The target is an N-acetylmuramoyl-L-alanine amidase from Paenibacillaceae.

Target sequence: MKKQSGKRGAPMQIVGIILHHSICPCINGKGYDFFVTKDSTVLLSPERADPSFLHVCLEGDFSGGLPLKASQKEQLFVVQKLMGALSNRMGFNAGHIYPHTRTCPGEKFPWEELVISSPGGYH

Starting nanobody, numbered sequentially along the chain: QWQLVESGGGLVQAGGSLRLSCTASGRIPPYSPGGWYRQTAGNEREWVAFIYPPGDTEYADSVKGRFTISRDNAKNTVYLQMNSLKPEDTAVYYCARERTDLRAGGIKTYWGQGTPVTVSS

Computed backbone of the complex, before any changes:
């Protein structure tokens, strides 16, 4: 893959992450870029879901908010690591993570569980 | 830090239309969700319509089919087109923009000053 001043033409300008849970019909039935299973395994989609956003879907129902099950806490830890790694690798602000809709991943979703350290890590 | 500047309200007869605008000044994350709440005297603010990345929209049942929300990211502006207005739509409409606050937790909501809308019968 060669990179030169914008020649690749691909919409590889990722501006953030959209978070879903799997009980929601996702973006008009399109897949996710990353799917975090109940066992905290990360499955990658072979196709991009969106030219501007990385879509991360949590398997399960996060509508109930806190308290989280142990498996859900593990899933969020994985999402936290994905956010840090993806934002650093692709050059977008780690704080640019958005809900899919008002109810996905849920109005009570505990966003505070996704606190991200700076990519540099020593400030 | 963020400042939301609203415009577009006023007095209109039932059946009429108004278009609200809300422009963010300052540094706002691109594609932050945005929309409107409305409030009548003595009541809590009621959610009305929101637009989310990458462009999905949601509406309260009371306004579906009559209101349309849209966004111009280059101008950092959200719009609410309100058609077929009813006296029940009379309220102060507050623009809201949301940011995920990963340091303090939760969703941080930034509010506009409020735009009065009166629909006369």
């Amino acid at each position: 893959m060669k990179k030169q001043s914008g020649k690749r033409g691909a919409p590889m300008q990722i501006v953030g992450i959209i978070l879903h849970h799997s009980i929601c019909p996702c973006i008009n039935g399109k897949g996710y870029d990353f799917f975090v299973t109940k066992d905290s395994t990360v499955l990658l989609s072979p196709e991009r879901a969106d030219p501007s956003f990385l879509h991360v879907c949590l398997e399960g129902d996060f509508s109930g908010g806190l308290p989280l099950k142990a498996s859900q806490k593990e899933q969020l830890f994985v999402v936290q690591k994905l956010m840090g790694a993806l934002s650093n690798r692709m050059g977008f602000n780690a704080g640019h993570i958005y809900p899919h809709t008002r109810t996905c991943p849920g109005e009570k979703f505990p966003w505070e569980e996704l606190v991200i350290s700076s990519p540099g890590g020593y400030h | 830090q963020w400042q939301l500047v609203e415009s577009g309200g006023g007095l209109v007869q039932a059946g009429g239309s108004l278009r609200l605008s809300c422009t963010a000044s300052g540094r706002i994350p691109p594609y932050s969700p945005g929309g409107w709440y409305r409030q009548t005297a003595g009541n809590e603010r009621e959610w009305v319509a929101f637009i989310y990345p990458p462009g999905d929209t949601e509406y309260a049942d009371s306004v579906k089919g009559r209101f349309t929300i849209s966004r111009d990211n280059a101008k950092n502006t959200v719009y609410l087109q309100m058609n077929s207005l009813k006296p029940e739509d009379t309220a102060v409409y507050y623009c809201a923009r949301e940011r995920t606050d990963l340091r303090a937790g939760g969703i941080k909501t930034y509010w506009g000053q409020g735009t009065p809308v009166t629909v006369s019968s």

The structures and binding effects here are computed, not measured, and may be mistaken.

With S32→N, L102→G and R103→L in the first trial, affinity for the target will probably decrease. In the starting binder, S32 in CDR1 grazes target Y98, L102 in CDR3 rests against target L114 and I116, and R103 has no stable partner. The variant cannot be placed reliably on the target, so no contact explains the loss, and no single swap can be blamed. The starting design remains the running best.

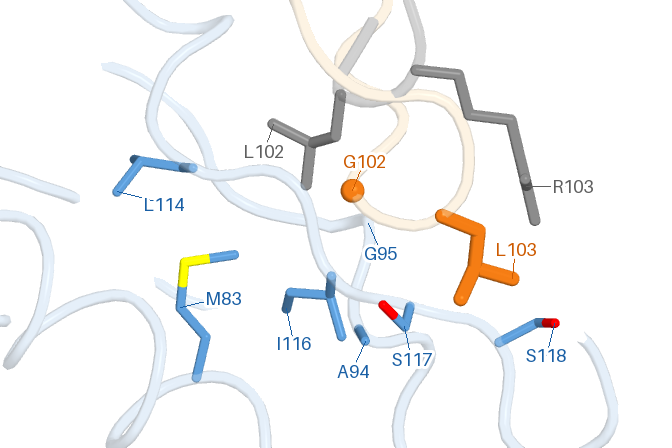
L102→G and R103→L near target G95, L114 and I116, with old side chains gray, new ones orange and target residues blue. These views use one predicted model apiece and draw its polar contacts as dashes; the discussion ignores those that don't recur across predictions.

Scoring L102→F suggests poorer binding. The phenylalanine lies against target I97, giving up the leucine's contacts with L114 and I116. Both side chains are hydrophobic, so the difficulty may be the size and shape of the rigid ring. The leucine stays.

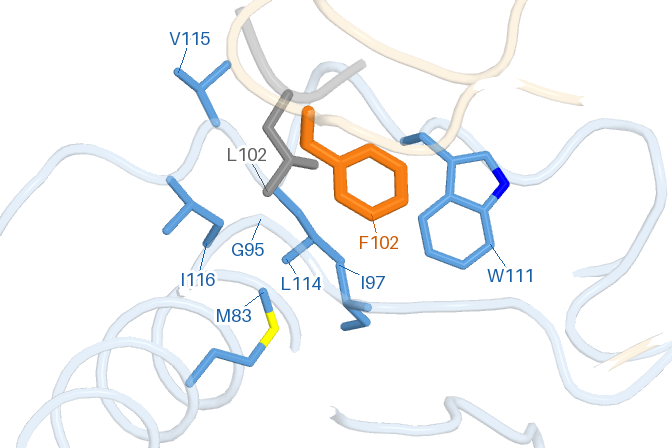
L102→F among target I97, W111, L114 and I116.

What E58→S is predicted to do to binding is weaken it. This CDR2 glutamate leans on target T101 and hydrogen-bonds to both that residue and the backbone of R102. Serine, presumably too short to reach, holds neither. A new contact between binder R103 and target Y122 does not make up the difference, and the swap is dropped.

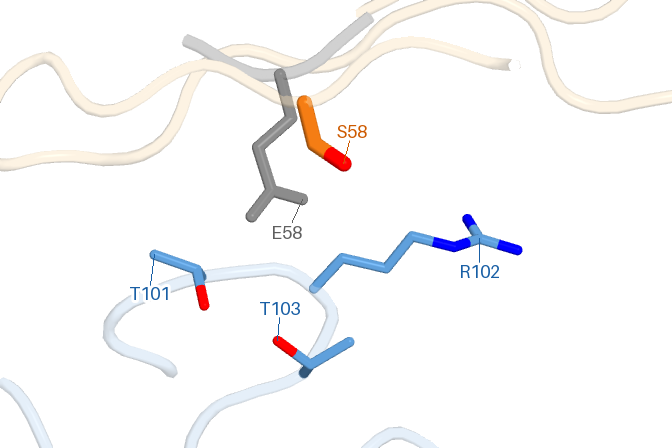
E58→S beside target T101, R102 and T103.

When P29→N, P53→A and R103→L come together, predicted affinity increases. In CDR1, P29 simply sits against target H96, whereas the asparagine's amide hydrogen-bonds to H96 and Y98. In CDR2, the smaller alanine keeps target F53 and Y98 but lets go of I18, and in CDR3 the new leucine just brushes target V115. Binder D56 also takes over from E58 in packing against target T101. The added hydrogen bonds are a plausible source of the gain, though this trial cannot separate the swaps. All three enter the running best.

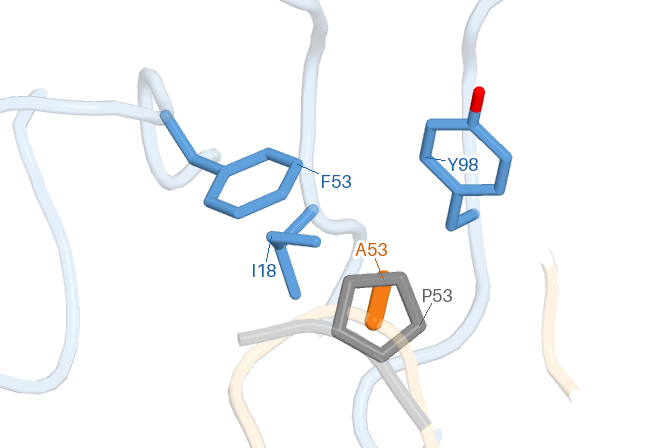
P53→A beside target I18, F53 and Y98.

Scoring S32→N alone points to better binding. The asparagine only skims target Y98, as the serine does, and the changes appear around it. Binder Y31 gains contact with target Y98 while P33 loses it, N29 gives up its bond to target H96, and binder T100 stops packing against target I97. CDR1 may be settling differently, but the contacts offer no clear explanation. The swap is carried forward.

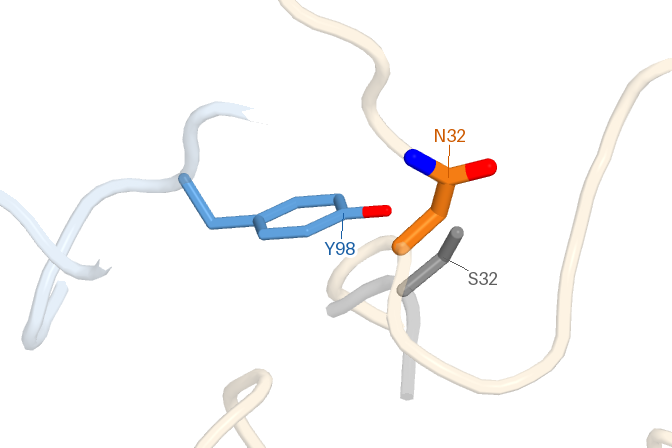
S32→N next to target Y98.

The expected effect of D56→S is to leave binding about as it is. The CDR2 aspartate hydrogen-bonds to target H100, and serine bonds to the backbone of that same residue. A small neutral polar group seems able to stand in for the charged one. With nothing gained, the running best keeps D56.

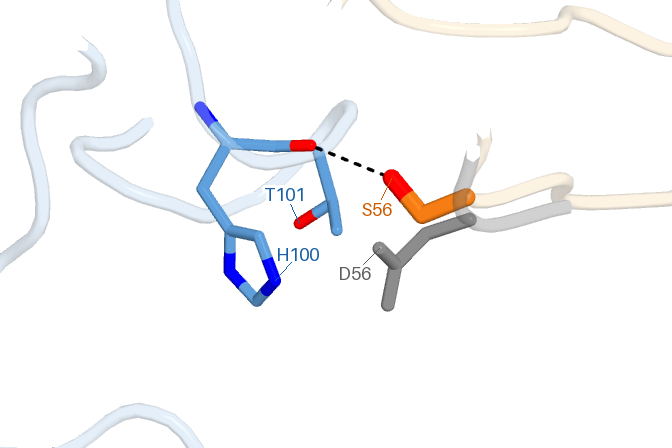
D56→S beside target H100 and T101.

With L102→G on its own, affinity will probably increase. In the running best, the leucine now lies against target I97 and W111. Glycine trades that packing for backbone-to-backbone hydrogen bonds with target G95 and I116. Further along CDR3, L103 settles onto target A94 and G95, and the backbone of G106 bonds to that of target W111. Losing the side chain likely gives the loop the room and flexibility to bring its main chain up to the target. The swap is kept. It also belongs to the unfavorable set in the first trial, a reminder that a group's result need not hold for one member in a different background.

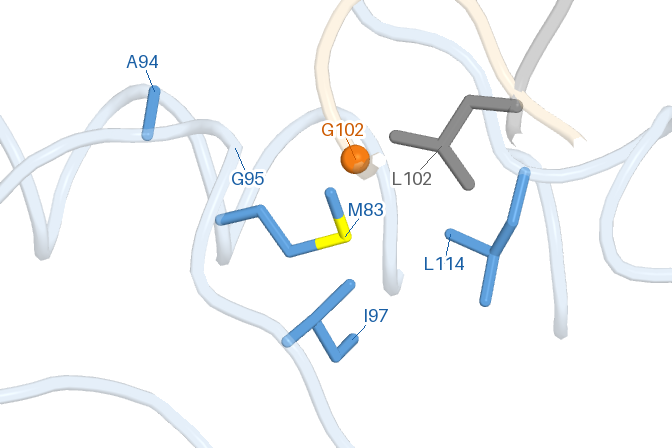
L102→G near target A94, G95 and I97, with the old binder laid onto the new pose.

Scoring Y31→L, Y52→L and E58→D together suggests much poorer binding. In the running best, Y31 covers target V15, F53 and Y98, Y52 lies along target P99 through R102, and both Y52 and E58 hydrogen-bond to the R102 backbone. The swaps remove both aromatic rings and shorten the acid, and no dependable binding arrangement emerges. Disturbing CDR1 and CDR2 at once may leave too little to anchor the binder. None of these swaps is retained.

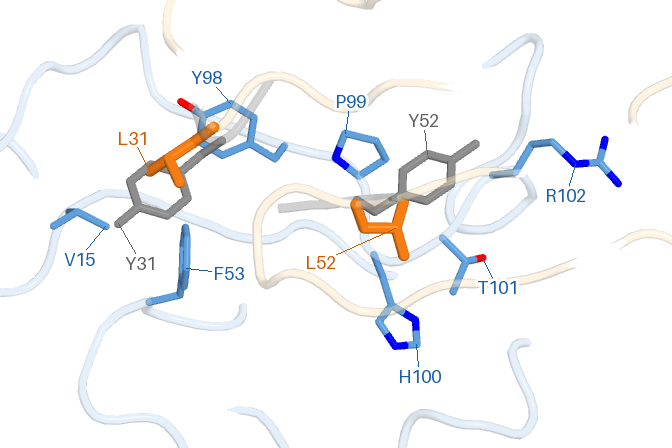
Y52→L and Y31→L with target V15, F53 and Y98 through R102.

What P54→G does to binding in the model is strengthen it. This CDR2 proline makes only glancing contact with target I18, D50, F53, H55, P99 and H100. Glycine touches even less, grazing I18 and F53, but its neighbor A53 now packs against target I18. Removing the proline ring may let the turn fit this hydrophobic patch more closely. G54 joins the running best.

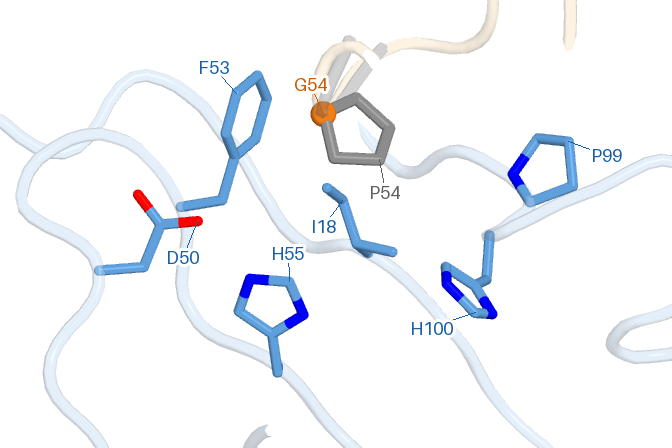
P54→G among target I18, D50, F53, H55, P99 and H100.

After D56→E, affinity will probably stay put. The longer glutamate preserves the hydrogen bond to target H100 and adds packing against H100 and T101, with no evident benefit. Taken with the serine trial, this suggests that length matters little here among residues that can bond to H100. The aspartate stays.

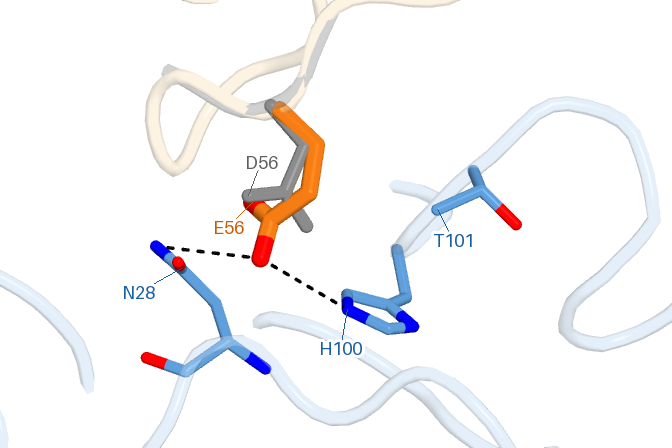
D56→E near target N28, H100 and T101.

Scoring Y52→M indicates a large loss of binding. Methionine still runs along target P99, H100, T101 and R102, but it cannot supply the tyrosine's hydrogen bond to the R102 backbone. Binder A53 also loses target I18, while E58 picks up packing against R102. Touching the same residues is apparently not enough, and the hydroxyl, the flat ring that positions it, or both seem to matter. Y52 is retained.

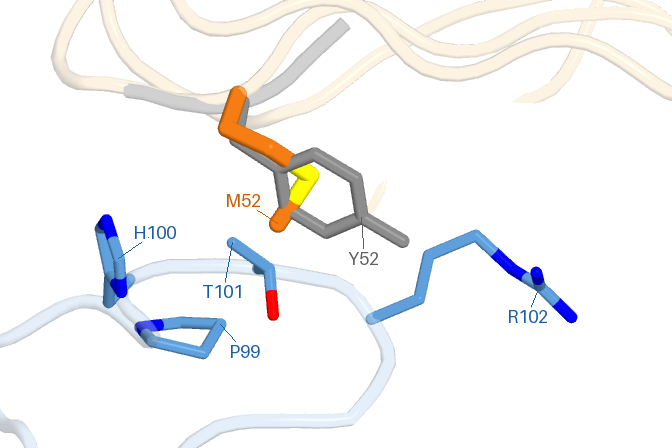
Y52→M along target P99, H100, T101 and R102.

The predicted effect of Y31→F is to weaken binding. Phenylalanine lacks only the hydroxyl and keeps the contacts with target V15, F53 and Y98. The losses appear in CDR3, where L103 leaves target A94 and G95 and G106 loses its backbone bond to target W111, although binder D101 gains contact with G95. The local contacts do not explain how the hydroxyl influences that loop. The running best keeps its tyrosine.

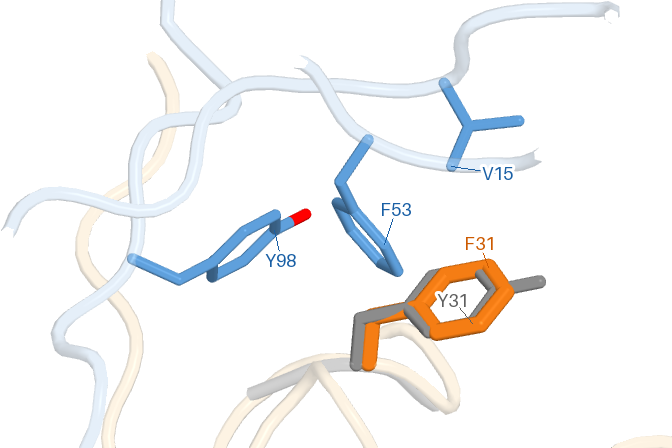
Y31→F against target V15, F53 and Y98.

With N29→G, L103→S and G106→L, affinity is likely to fall. The binder loses the hydrogen bond from N29 to target Y98, the packing of L103 against target A94, G95 and I116, and the backbone bond from G106 to target W111. None of the replacements finds a lasting partner. The binder also shifts, and its G102 no longer bonds to target G95. Any of the swaps could contribute, and all are discarded.

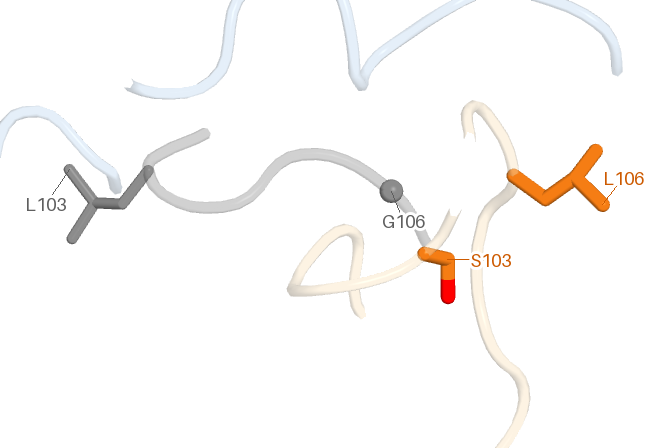
L103→S and G106→L, with the old binder laid onto the new pose.

Scoring Y52→W, E58→W and L103→Q suggests far poorer binding. Tryptophan at 52 still meets target H100 through R102 but loses P99 and the bond to the R102 backbone, while W58 and Q103 make no consistent contact. The CDR3 backbone bonds to target G95 and W111 disappear too. Blame cannot be divided, but every trial that replaces Y52 shows a large predicted loss, which fits a specific need for tyrosine. The running best is unchanged.

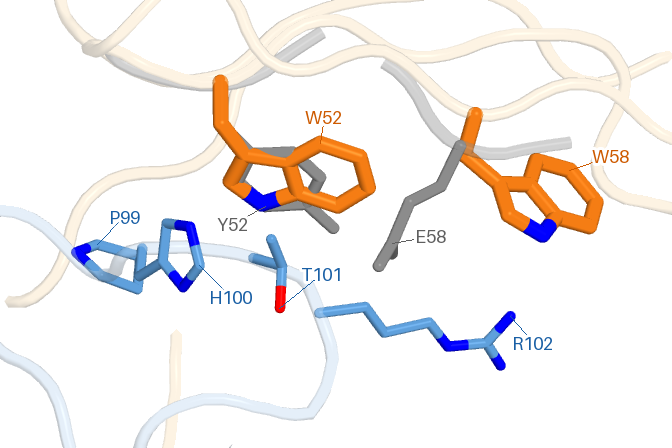
Y52→W and E58→W beside target P99 through R102.

What T100→E is expected to do is weaken binding. This CDR3 threonine hydrogen-bonds to the backbone of target I97 and nestles against W111. The longer, charged glutamate loses the bond and only brushes W111. The binder moves, breaking the G102 bond to target G95 and lifting L103 off A94 and G95, though E58 gains a bond to target T101. A carboxylate probably suits this largely nonpolar spot poorly, and T100 stays.

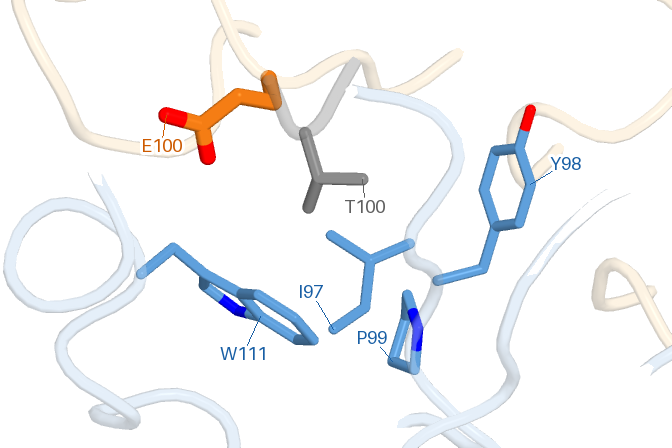
T100→E among target I97, Y98, P99 and W111.

Given N29→Y, E58→W and I107→W, affinity will probably decrease. Y29 rests on target H96 in place of the bond to Y98, and W58 lies against target R102 without bonding to its backbone. In CDR3, W107 keeps the isoleucine's contact with target W111 and adds P99. The binder shifts, however, so that A53 loses target I18, and T100 and G102 lose their bonds to target I97 and G95. The added aromatic bulk seems a poor exchange for those hydrogen bonds, and the set is dropped.

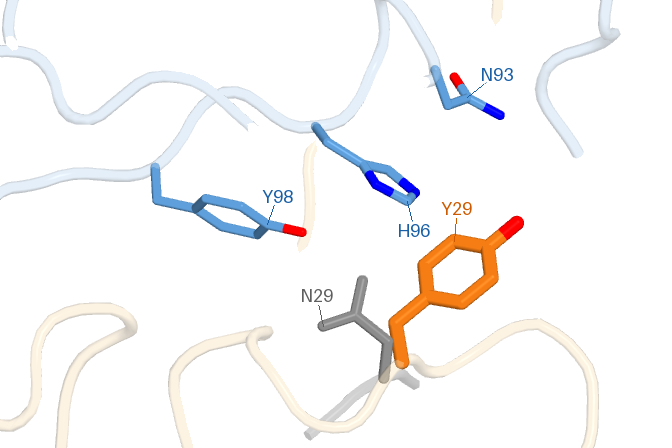
N29→Y near target N93, H96 and Y98.

Scoring E58→R points to poorer binding. Arginine still contacts target T101 but loses the hydrogen bond to the R102 backbone, and CDR3 loosens its hold on target A94 and G95. A positive charge near target R102 may be unwelcome, but neutral serine also fares worse, so the missing bond is the simpler shared explanation. E58 is kept.

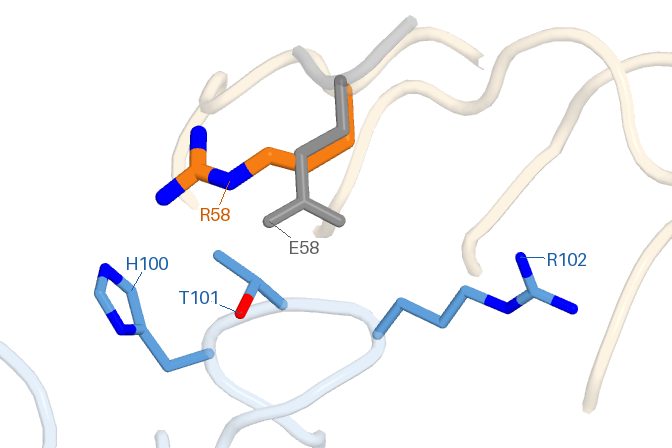
E58→R beside target H100, T101 and R102.

The best design overall carries P29→N, S32→N, P53→A, P54→G, L102→G and R103→L. It is predicted to bind far better than the starting nanobody, and its interface is modelled with confidence.

Final sequence: QWQLVESGGGLVQAGGSLRLSCTASGRINPYNPGGWYRQTAGNEREWVAFIYAGGDTEYADSVKGRFTISRDNAKNTVYLQMNSLKPEDTAVYYCARERTDGLAGGIKTYWGQGTPVTVSS

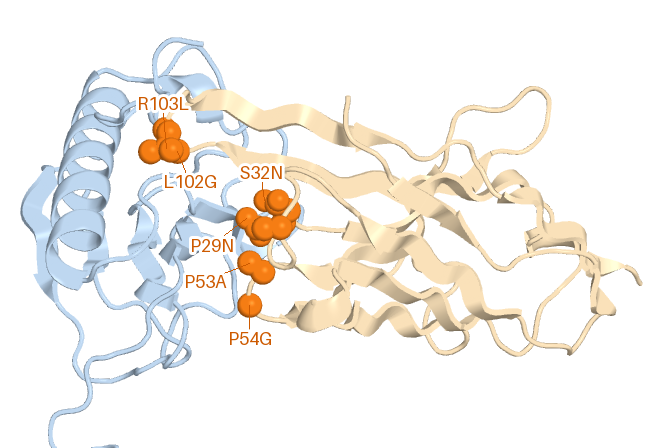
The whole final complex, with the target pale blue, the binder pale orange and side chains that differ from the start as orange spheres.

Against this target, the predictions favor a binder that pairs hydrophobic packing with hydrogen bonds to exposed backbone. The clearest preference is in CDR2, for a tyrosine at 52 that lies along target P99 through R102 and bonds to the R102 backbone, supported by glutamate at 58. Position 56 accepts aspartate, serine or glutamate as a partner for target H100, and small residues at 53 and 54 suit the patch around target I18 and F53. In CDR1, the favored combination is tyrosine at 31 over target V15, F53 and Y98, asparagine at 29 bonding to Y98, and asparagine at 32, whose role is unclear.

In CDR3, the predictions favor threonine at 100 for the backbone of target I97, and glycines at 102 and 106 for main-chain bonds to target G95, I116 and W111. Aliphatic side chains complete the fit, with binder L103 on target A94, G95 and I116, and binder I107 on target W111. They argue against replacing Y52, removing the hydroxyl of Y31, giving up the glutamate at 58, putting one at 100, or placing bulk at 102, where the loop's own backbone can meet the target.